# Changes to a minibinder against a YbjN domain-containing protein

The target was a YbjN domain-containing protein from Bacillota.

Target sequence: MGRNYNQEIAMCIKNFLEKDEWQFDFEEDKGVFHFGLTLHNKIKSLEYHIVVREYDYTSYGVIPISADECKAEMAEFLTRTNYGLNNGNFELDYRDGEIRYKCFVNCDGVMPGEQIVKDSIYLPAMVVRHYADGILAVIFGMKTPEQAVKDCEEAE

Starting binder sequence: MRKLEEASKLFAILVDMYFDGEIDEETFRRAAAHLASKLEDPEEREEFERQVEEFEKKYLSNN

Modelled complex:
């Protein structure tokens, strides 16, 4: 009783984080990892929550600034952005304007390999870095959502 | 108070963008005014605007 997650999946994630030299906390009773990453951009950091379940896990990268005062504009920006993403997607919490990037990893029938775990952590950082200027432009009212997305994707 | 704290965090980012040359003075002023307009509490807005004014007086042209 008590634990409702696959400890073997959690061990795969823990082993990667230790090997890649991350500093992290693990809530063993809930199956949740917590750690941060410096992005070296104007958003500055990404706060990770990795939630382990019985047959899968989800990696969330949470952006430390809120879109609470511009939810409609941010929803349009993130919707336009999500349409072109191959792996994972942005989510916007309409209750408080929290923005996060979600990577889901299915582990039903197989434990995730080291590269799969790495990608579920590094991809949120890479995508957030790529769209950071657009997120800020929308928050500051500098660009429309459509123009902000266009500018981020043309800078590739 | 929470809204003021968030606006102040955003303002610090805006300042960094200005000093890094990513935005010009006109864009900075318009973005700061945009942030202020979102603060519905008059006391919070006045405090935020005072922070902005102190920055502008110290670092920007005061026309």
């Amino acid at each position: 009783m008590g634990r409702n997650y696959n400890q073997e999946i959690a061990m795969c994630i823990k082993n990667f984080l230790e090997k890649d030299e991350w500093q992290f906390d693990f809530e063993e009773d809930k199956g949740v990892f917590h750690f941060g990453l410096t992005l070296h951009n104007k958003i500055k950091s990404l706060e990770y929550h990795i939630v382990v379940r019985e047959y899968d896990y989800t990696s969330y990268g949470v952006i430390p600034i809120s879109a609470d005062e511009c939810k409609a504009e941010m929803a349009e920006f993130l919707t336009r952005t999500n349409y072109g993403l191959n792996n994972g997607n942005f989510e916007l919490d309409y209750r408080d304007g929290e923005i996060r990037y979600k990577c889901f990893v299915n582990c039903d029938g197989v434990m995730p390999g080291e590269q799969i775990v790495k990608d579920s952590i590094y991809l949120p950082a890479m995508v957030v870095r790529h769209y950071a200027d657009g997120i800020l432009a929308v928050i500051f009212g500098m660009k429309t959502p459509e123009q902000a997305v266009k500018d981020c994707e043309e800078a590739e | 108070m929470r809204k003021l704290e968030e606006a102040s965090k955003l303002f610090a980012i805006l300042v960094d963008m200005y000093f890094d040359g990513e935005i010009d003075e006109e864009t900075f002023r318009r973005a700061a005014a945009h942030l202020a307009s979102k603060l519905e509490d008059p006391e919070e807005r006045e405090e935020f605007e005072r922070q902005v004014e102190e920055f502008e007086k110290k670092y920007l042209s005061n026309n």

None of these binders was made or assayed, so every structure and every effect on binding described here is a computed prediction.

## Y59->H

The first change fell on binder helix 3, where Y59 had no stable contact with the target. Predicted binding was improved, and this variant replaced the starting design as the incumbent. H59 was equally detached from the target, while the binder's I13 lost its contact with target K42. The contacts did not explain the gain.

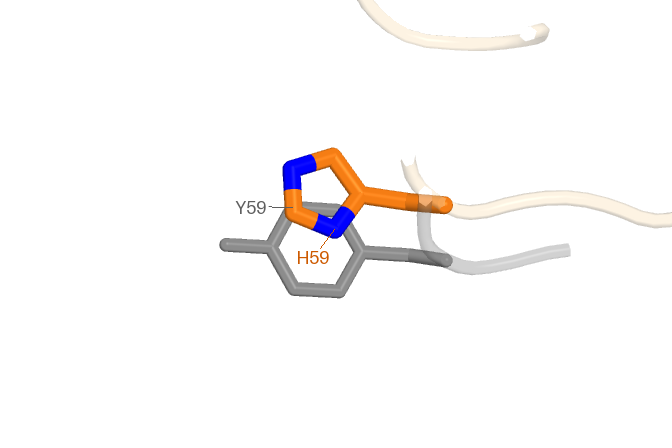
Y59->H, with the old side chain in gray and the new one in orange; target residues, blue in the close-ups, are too distant to appear here. Dashes in these pictures mark polar contacts in a single prediction; the discussion ignores those that don't recur across predictions.

## D16->Y

On binder helix 1, D16 lay against target K42 and formed a salt bridge with target K44. The variant with tyrosine underperformed badly in silico. Y16 still touched K42, but the bridge to K44 was gone, as was one between the binder's D20 and K42. A bulky, neutral ring was probably a poor substitute for a carboxylate beside these lysines.

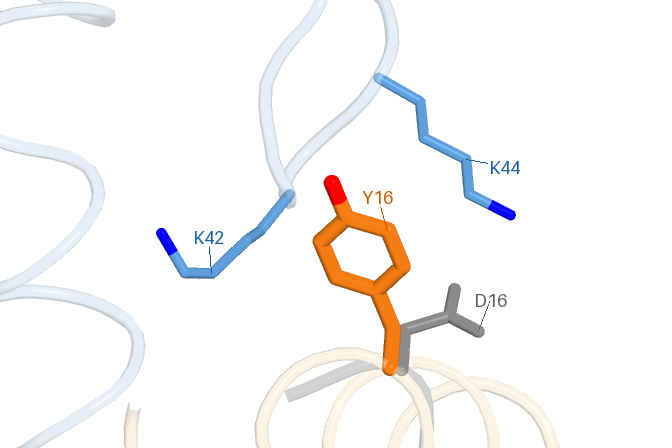
D16->Y with target K42 and K44.

## I23->V

I23, in a binder loop, rested on target M142. Shortening it to valine left predicted binding essentially unchanged, and the incumbent stayed. V23 kept the contact, and the binder's K38 gained a hydrogen bond to the backbone of target E69. The smaller hydrophobic side chain apparently sufficed to cover the methionine.

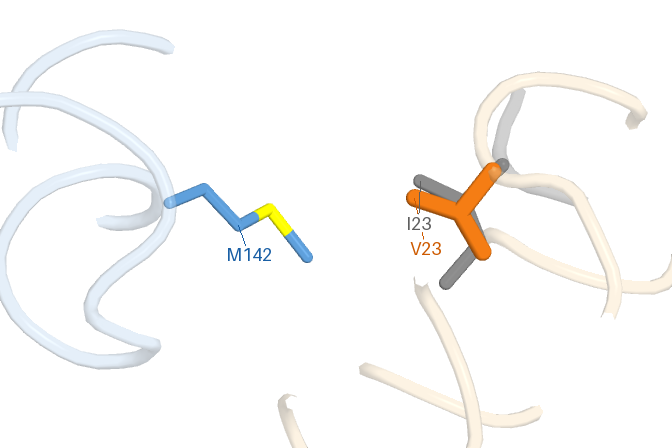
I23->V with target M142.

## F11->L

F11 belonged to binder helix 1 but made no lasting contact with the target. With leucine there, predicted binding was about the same, and the change was not kept. L11 also stayed off the interface, which probably explains why the ring could be spared.

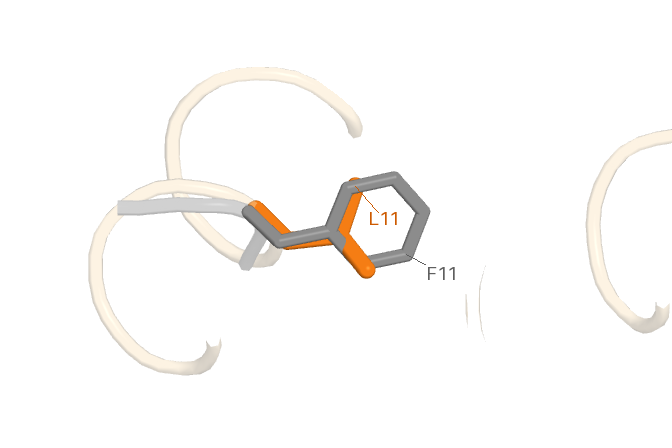
F11->L, with no target residue near enough to be drawn.

## L35->F

L35, on binder helix 2, packed against target F140. The phenylalanine variant performed about as well as the incumbent in silico and did not displace it. F35 lay against target E69 and I139 instead, while the binder's A31 reached target M142 and its L39 reached E69. However, binder K3 lost its salt bridge to E69, and binder I13 lost contact with F140. The gains and losses may have cancelled.

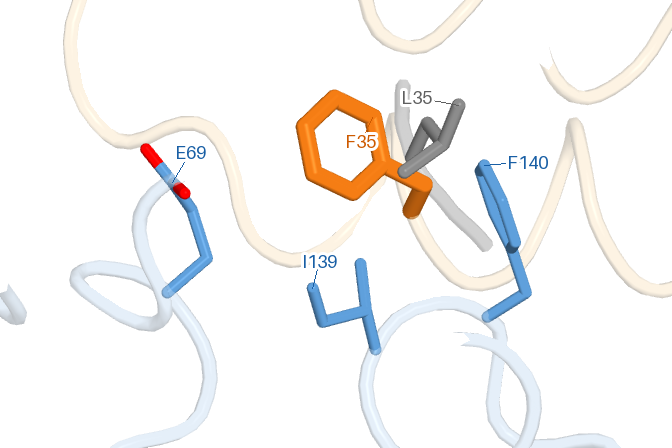
L35->F with target E69, I139 and F140.

## H34->V

Also on binder helix 2, H34 sat against target F140 and G141. Valine was predicted to diminish binding. V34 only grazed target I139 and F140, suggesting that a short, branched side chain could not cover the surface occupied by the flat imidazole ring.

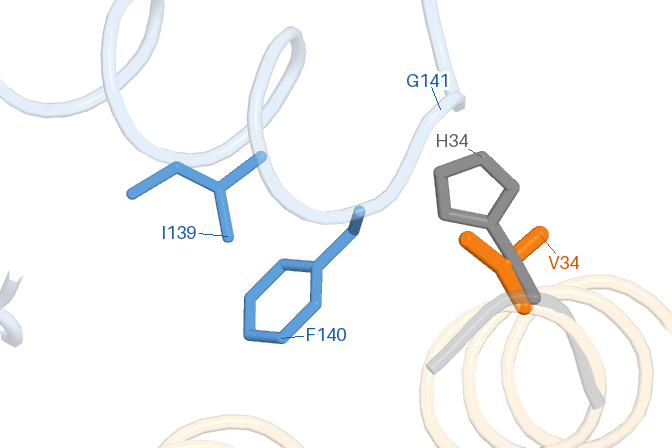
H34->V with target I139, F140 and G141.

## D16->E

This change lengthened the binder's D16, which touched target K42 and paired with target K44, by a methylene group. It was predicted to boost binding, and the variant became the incumbent, now carrying both H59 and E16. Glutamate preserved the packing on K42 and the salt bridge to K44, although contacts between binder I13 and target L136, and between binder A31 and target F140, disappeared. The extra reach may have let the carboxylate meet K44 in a more comfortable geometry.

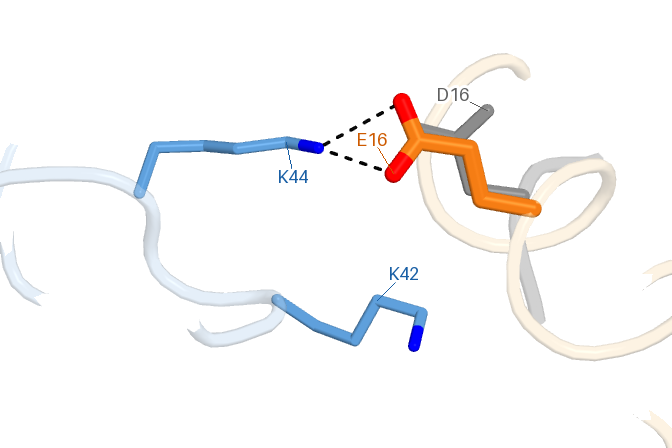
D16->E with target K42 and K44.

## L35->K

Lysine next replaced the binder's L35, a hydrophobic neighbor of target F140. Predicted binding was reduced. K35 still touched F140 and added a salt bridge to target E69, and binder A31 regained contact with F140. Since phenylalanine had been tolerated here, the likely cost was that of bringing a charge against a nonpolar surface, which the new ion pair did not repay.

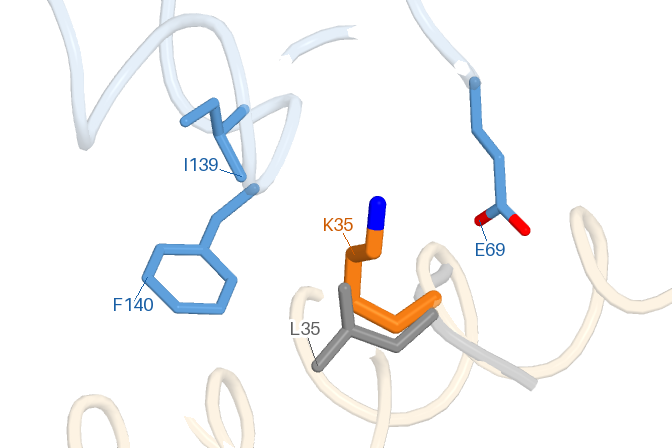
L35->K with target E69, I139 and F140.

## V15->Q

V15, on binder helix 1, had no persistent target partner. Glutamine made no appreciable difference to predicted binding, so the incumbent was retained. Q15 found no partner either, though binder A31 came against target F140. Lying outside the interface, the position seemed able to accept a polar residue.

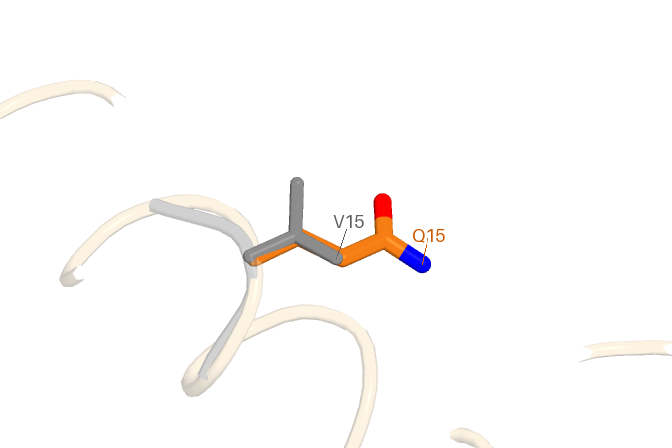
V15->Q, with no target residue within drawing range.

## E16->R

The incumbent's E16 leaned on target K42 and bridged to target K44. Arginine was predicted to diminish binding sharply. R16 kept the K42 contact but lost the bridge. Elsewhere, binder I13 touched target L136, and binder E22 came close to the similarly charged target D133. Reversing the charge at position 16 most likely turned attraction to the lysines into repulsion.

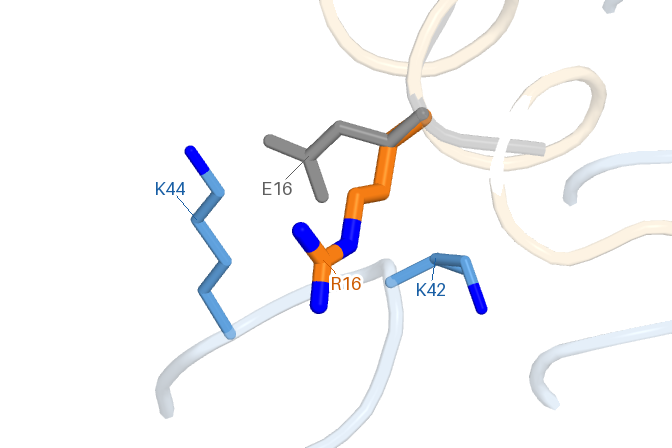
E16->R with target K42 and K44.

## L10->Y

L10, on binder helix 1, nestled against target I65 and I139. With tyrosine in its place, predicted binding was greatly reduced. Yet Y10 retained both contacts and formed hydrogen bonds with target S66, including its backbone, while binder I13 also reached I65. The added contacts did not account for the loss; possibly the ring was too large and its hydroxyl too costly to remove from water.

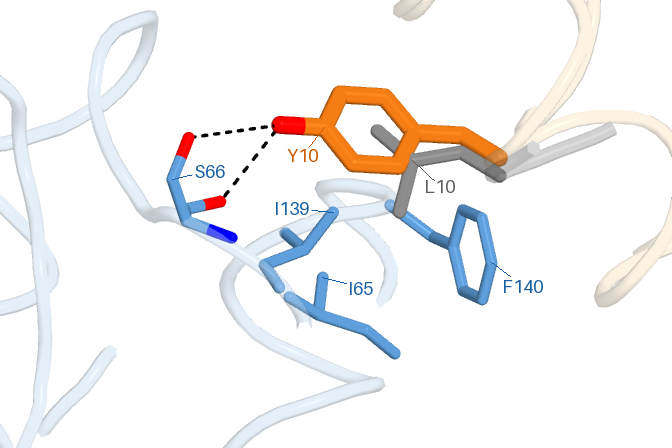
L10->Y with target I65, S66, I139 and F140.

## L14->W

One helical turn along, the binder's L14 packed on target F140. The tryptophan variant underperformed the incumbent by a wide margin in silico. No reliable bound arrangement emerged, so its contacts could not be read. The large indole may have had no room where leucine had fitted.

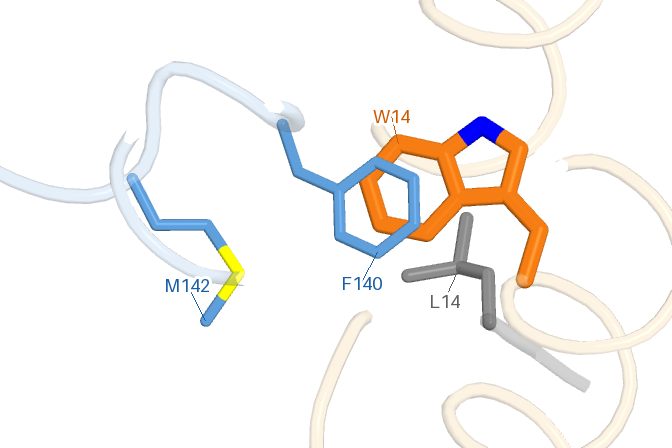
L14->W with target F140 and M142.

## I13->E

In the incumbent, I13 on helix 1 also contacted target F140. Predicted binding was severely reduced by glutamate, and the placement of the binder was too uncertain to assign contacts. Although an acid had suited nearby position 16, here it probably put a charge against a hydrophobic patch.

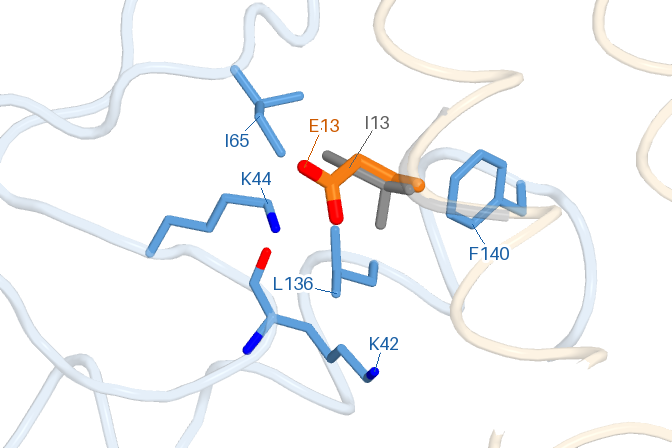
I13->E with target K42, K44, I65, L136 and F140.

## L10->F

The binder's L10, the partner of target I65 and I139, was now changed to phenylalanine. This variant underperformed in silico, though less severely than the tyrosine one. F10 kept both partners and added target F140, which binder A31 also touched. Together, the aromatic variants suggested that leucine's size and shape suited the site better than a ring, with tyrosine's hydroxyl adding a further penalty.

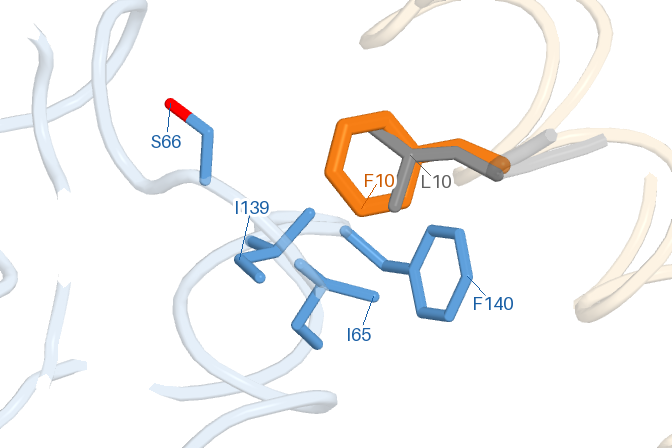
L10->F with target I65, S66, I139 and F140.

## M17->F

M17, on binder helix 1, spanned target K42, F140 and M142. Changing it to phenylalanine was predicted to diminish binding. F17 held on to K42 and F140 but exchanged M142 for target L136. A flexible methionine could presumably follow this surface more closely than a rigid ring.

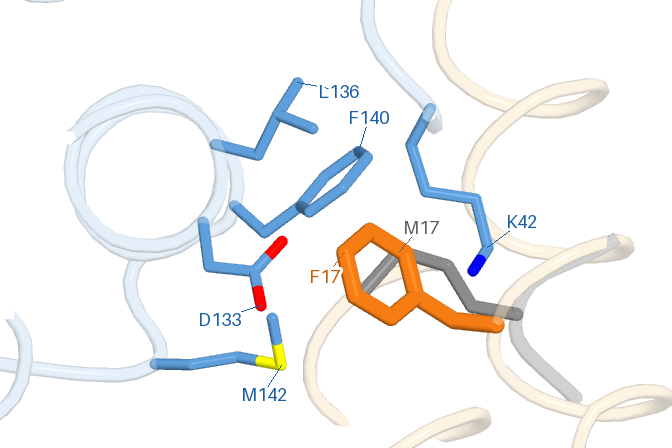
M17->F with target K42, D133, L136, F140 and M142.

## E16->M

Methionine offered a neutral side chain of similar length to the binder's E16, which touched target K42 and was salt-bridged to target K44. Predicted binding was reduced. M16 packed against both lysines without an ion pair, and binder I13 touched target L136. Length alone was apparently insufficient, although this slender side chain cost less than the positively charged arginine had.

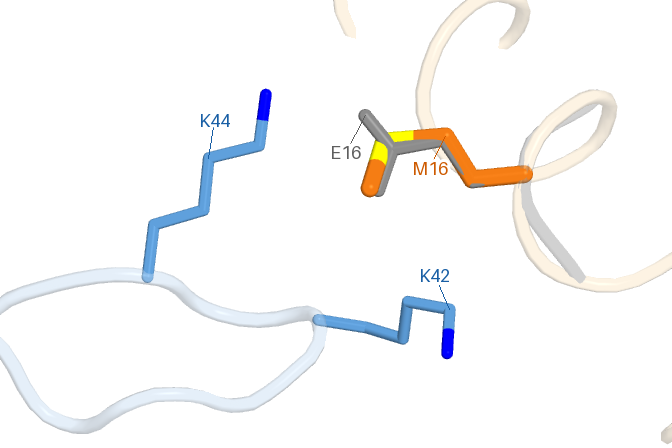
E16->M with target K42 and K44.

## E16->K

Lysine was then placed at binder position 16, where glutamate had met target K42 and paired with target K44. In silico, the variant heavily underperformed. K16 touched K42 but not K44, and binder I13 again reached target L136. The result echoed that for arginine and supported the inference that the target's lysines repelled a positive charge here.

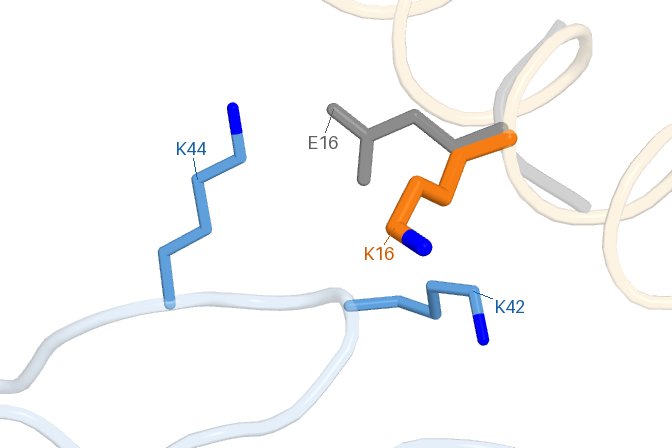
E16->K with target K42 and K44.

## H34->I

The binder's H34, lying over target F140 and G141, was changed to isoleucine. Predicted binding was markedly reduced. I34 merely brushed those residues, although binder A31 gained contact with F140. Like valine, isoleucine branches close to the backbone, and that shape probably matched the surface poorly. The contacts did not show why isoleucine fared worse than valine.

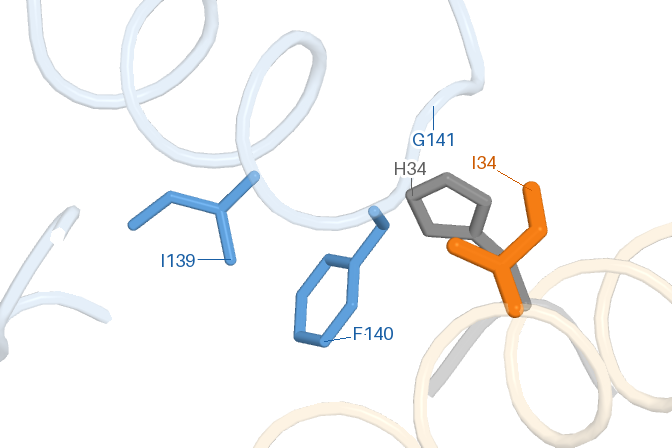
H34->I with target I139, F140 and G141.

## The resulting design

The best design overall carried D16->E + Y59->H. It outperformed the starting design in silico, and its interface was predicted with confidence.

Final binder sequence: MRKLEEASKLFAILVEMYFDGEIDEETFRRAAAHLASKLEDPEEREEFERQVEEFEKKHLSNN

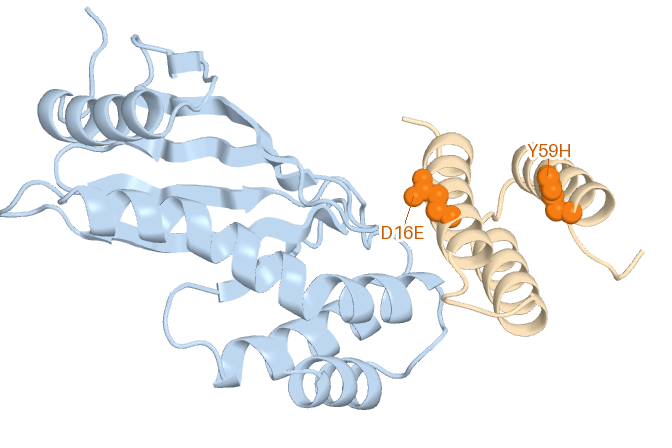
The whole final complex, with the target in pale blue, the binder in pale orange and the side chains changed by D16->E + Y59->H as orange spheres.

## What this target wants from a binder

The predictions favored close-fitting nonpolar side chains over the target's I65, I139, F140 and M142. On binder helix 1, that meant L10, I13, L14 and M17; aromatic replacements at 10, 14 and 17, and a negative charge at 13, were disfavored. On helix 2, histidine at 34 was preferred to valine or isoleucine, while position 35 accepted leucine or phenylalanine but fared worse with lysine. Isoleucine and valine served about equally at loop position 23, beside target M142.

Next to target K42 and K44, the predictions favored an acid at binder position 16, with glutamate ahead of aspartate. Methionine was a poorer choice, and tyrosine, arginine and lysine were much poorer. The modelled interface also included salt bridges from binder D20 and E22 to target K42 and from binder K3 to target E69, along with packing of binder T27 on M142 and binder K38 on E69, although these binder positions were never varied.

Away from the interface, binder positions 11 and 15 tolerated the changes tried, and histidine was favored over tyrosine at 59 for reasons that remained unclear. Extra contacts alone were a poor guide to predicted binding, which appeared to depend more on matching the shape and charge of each site.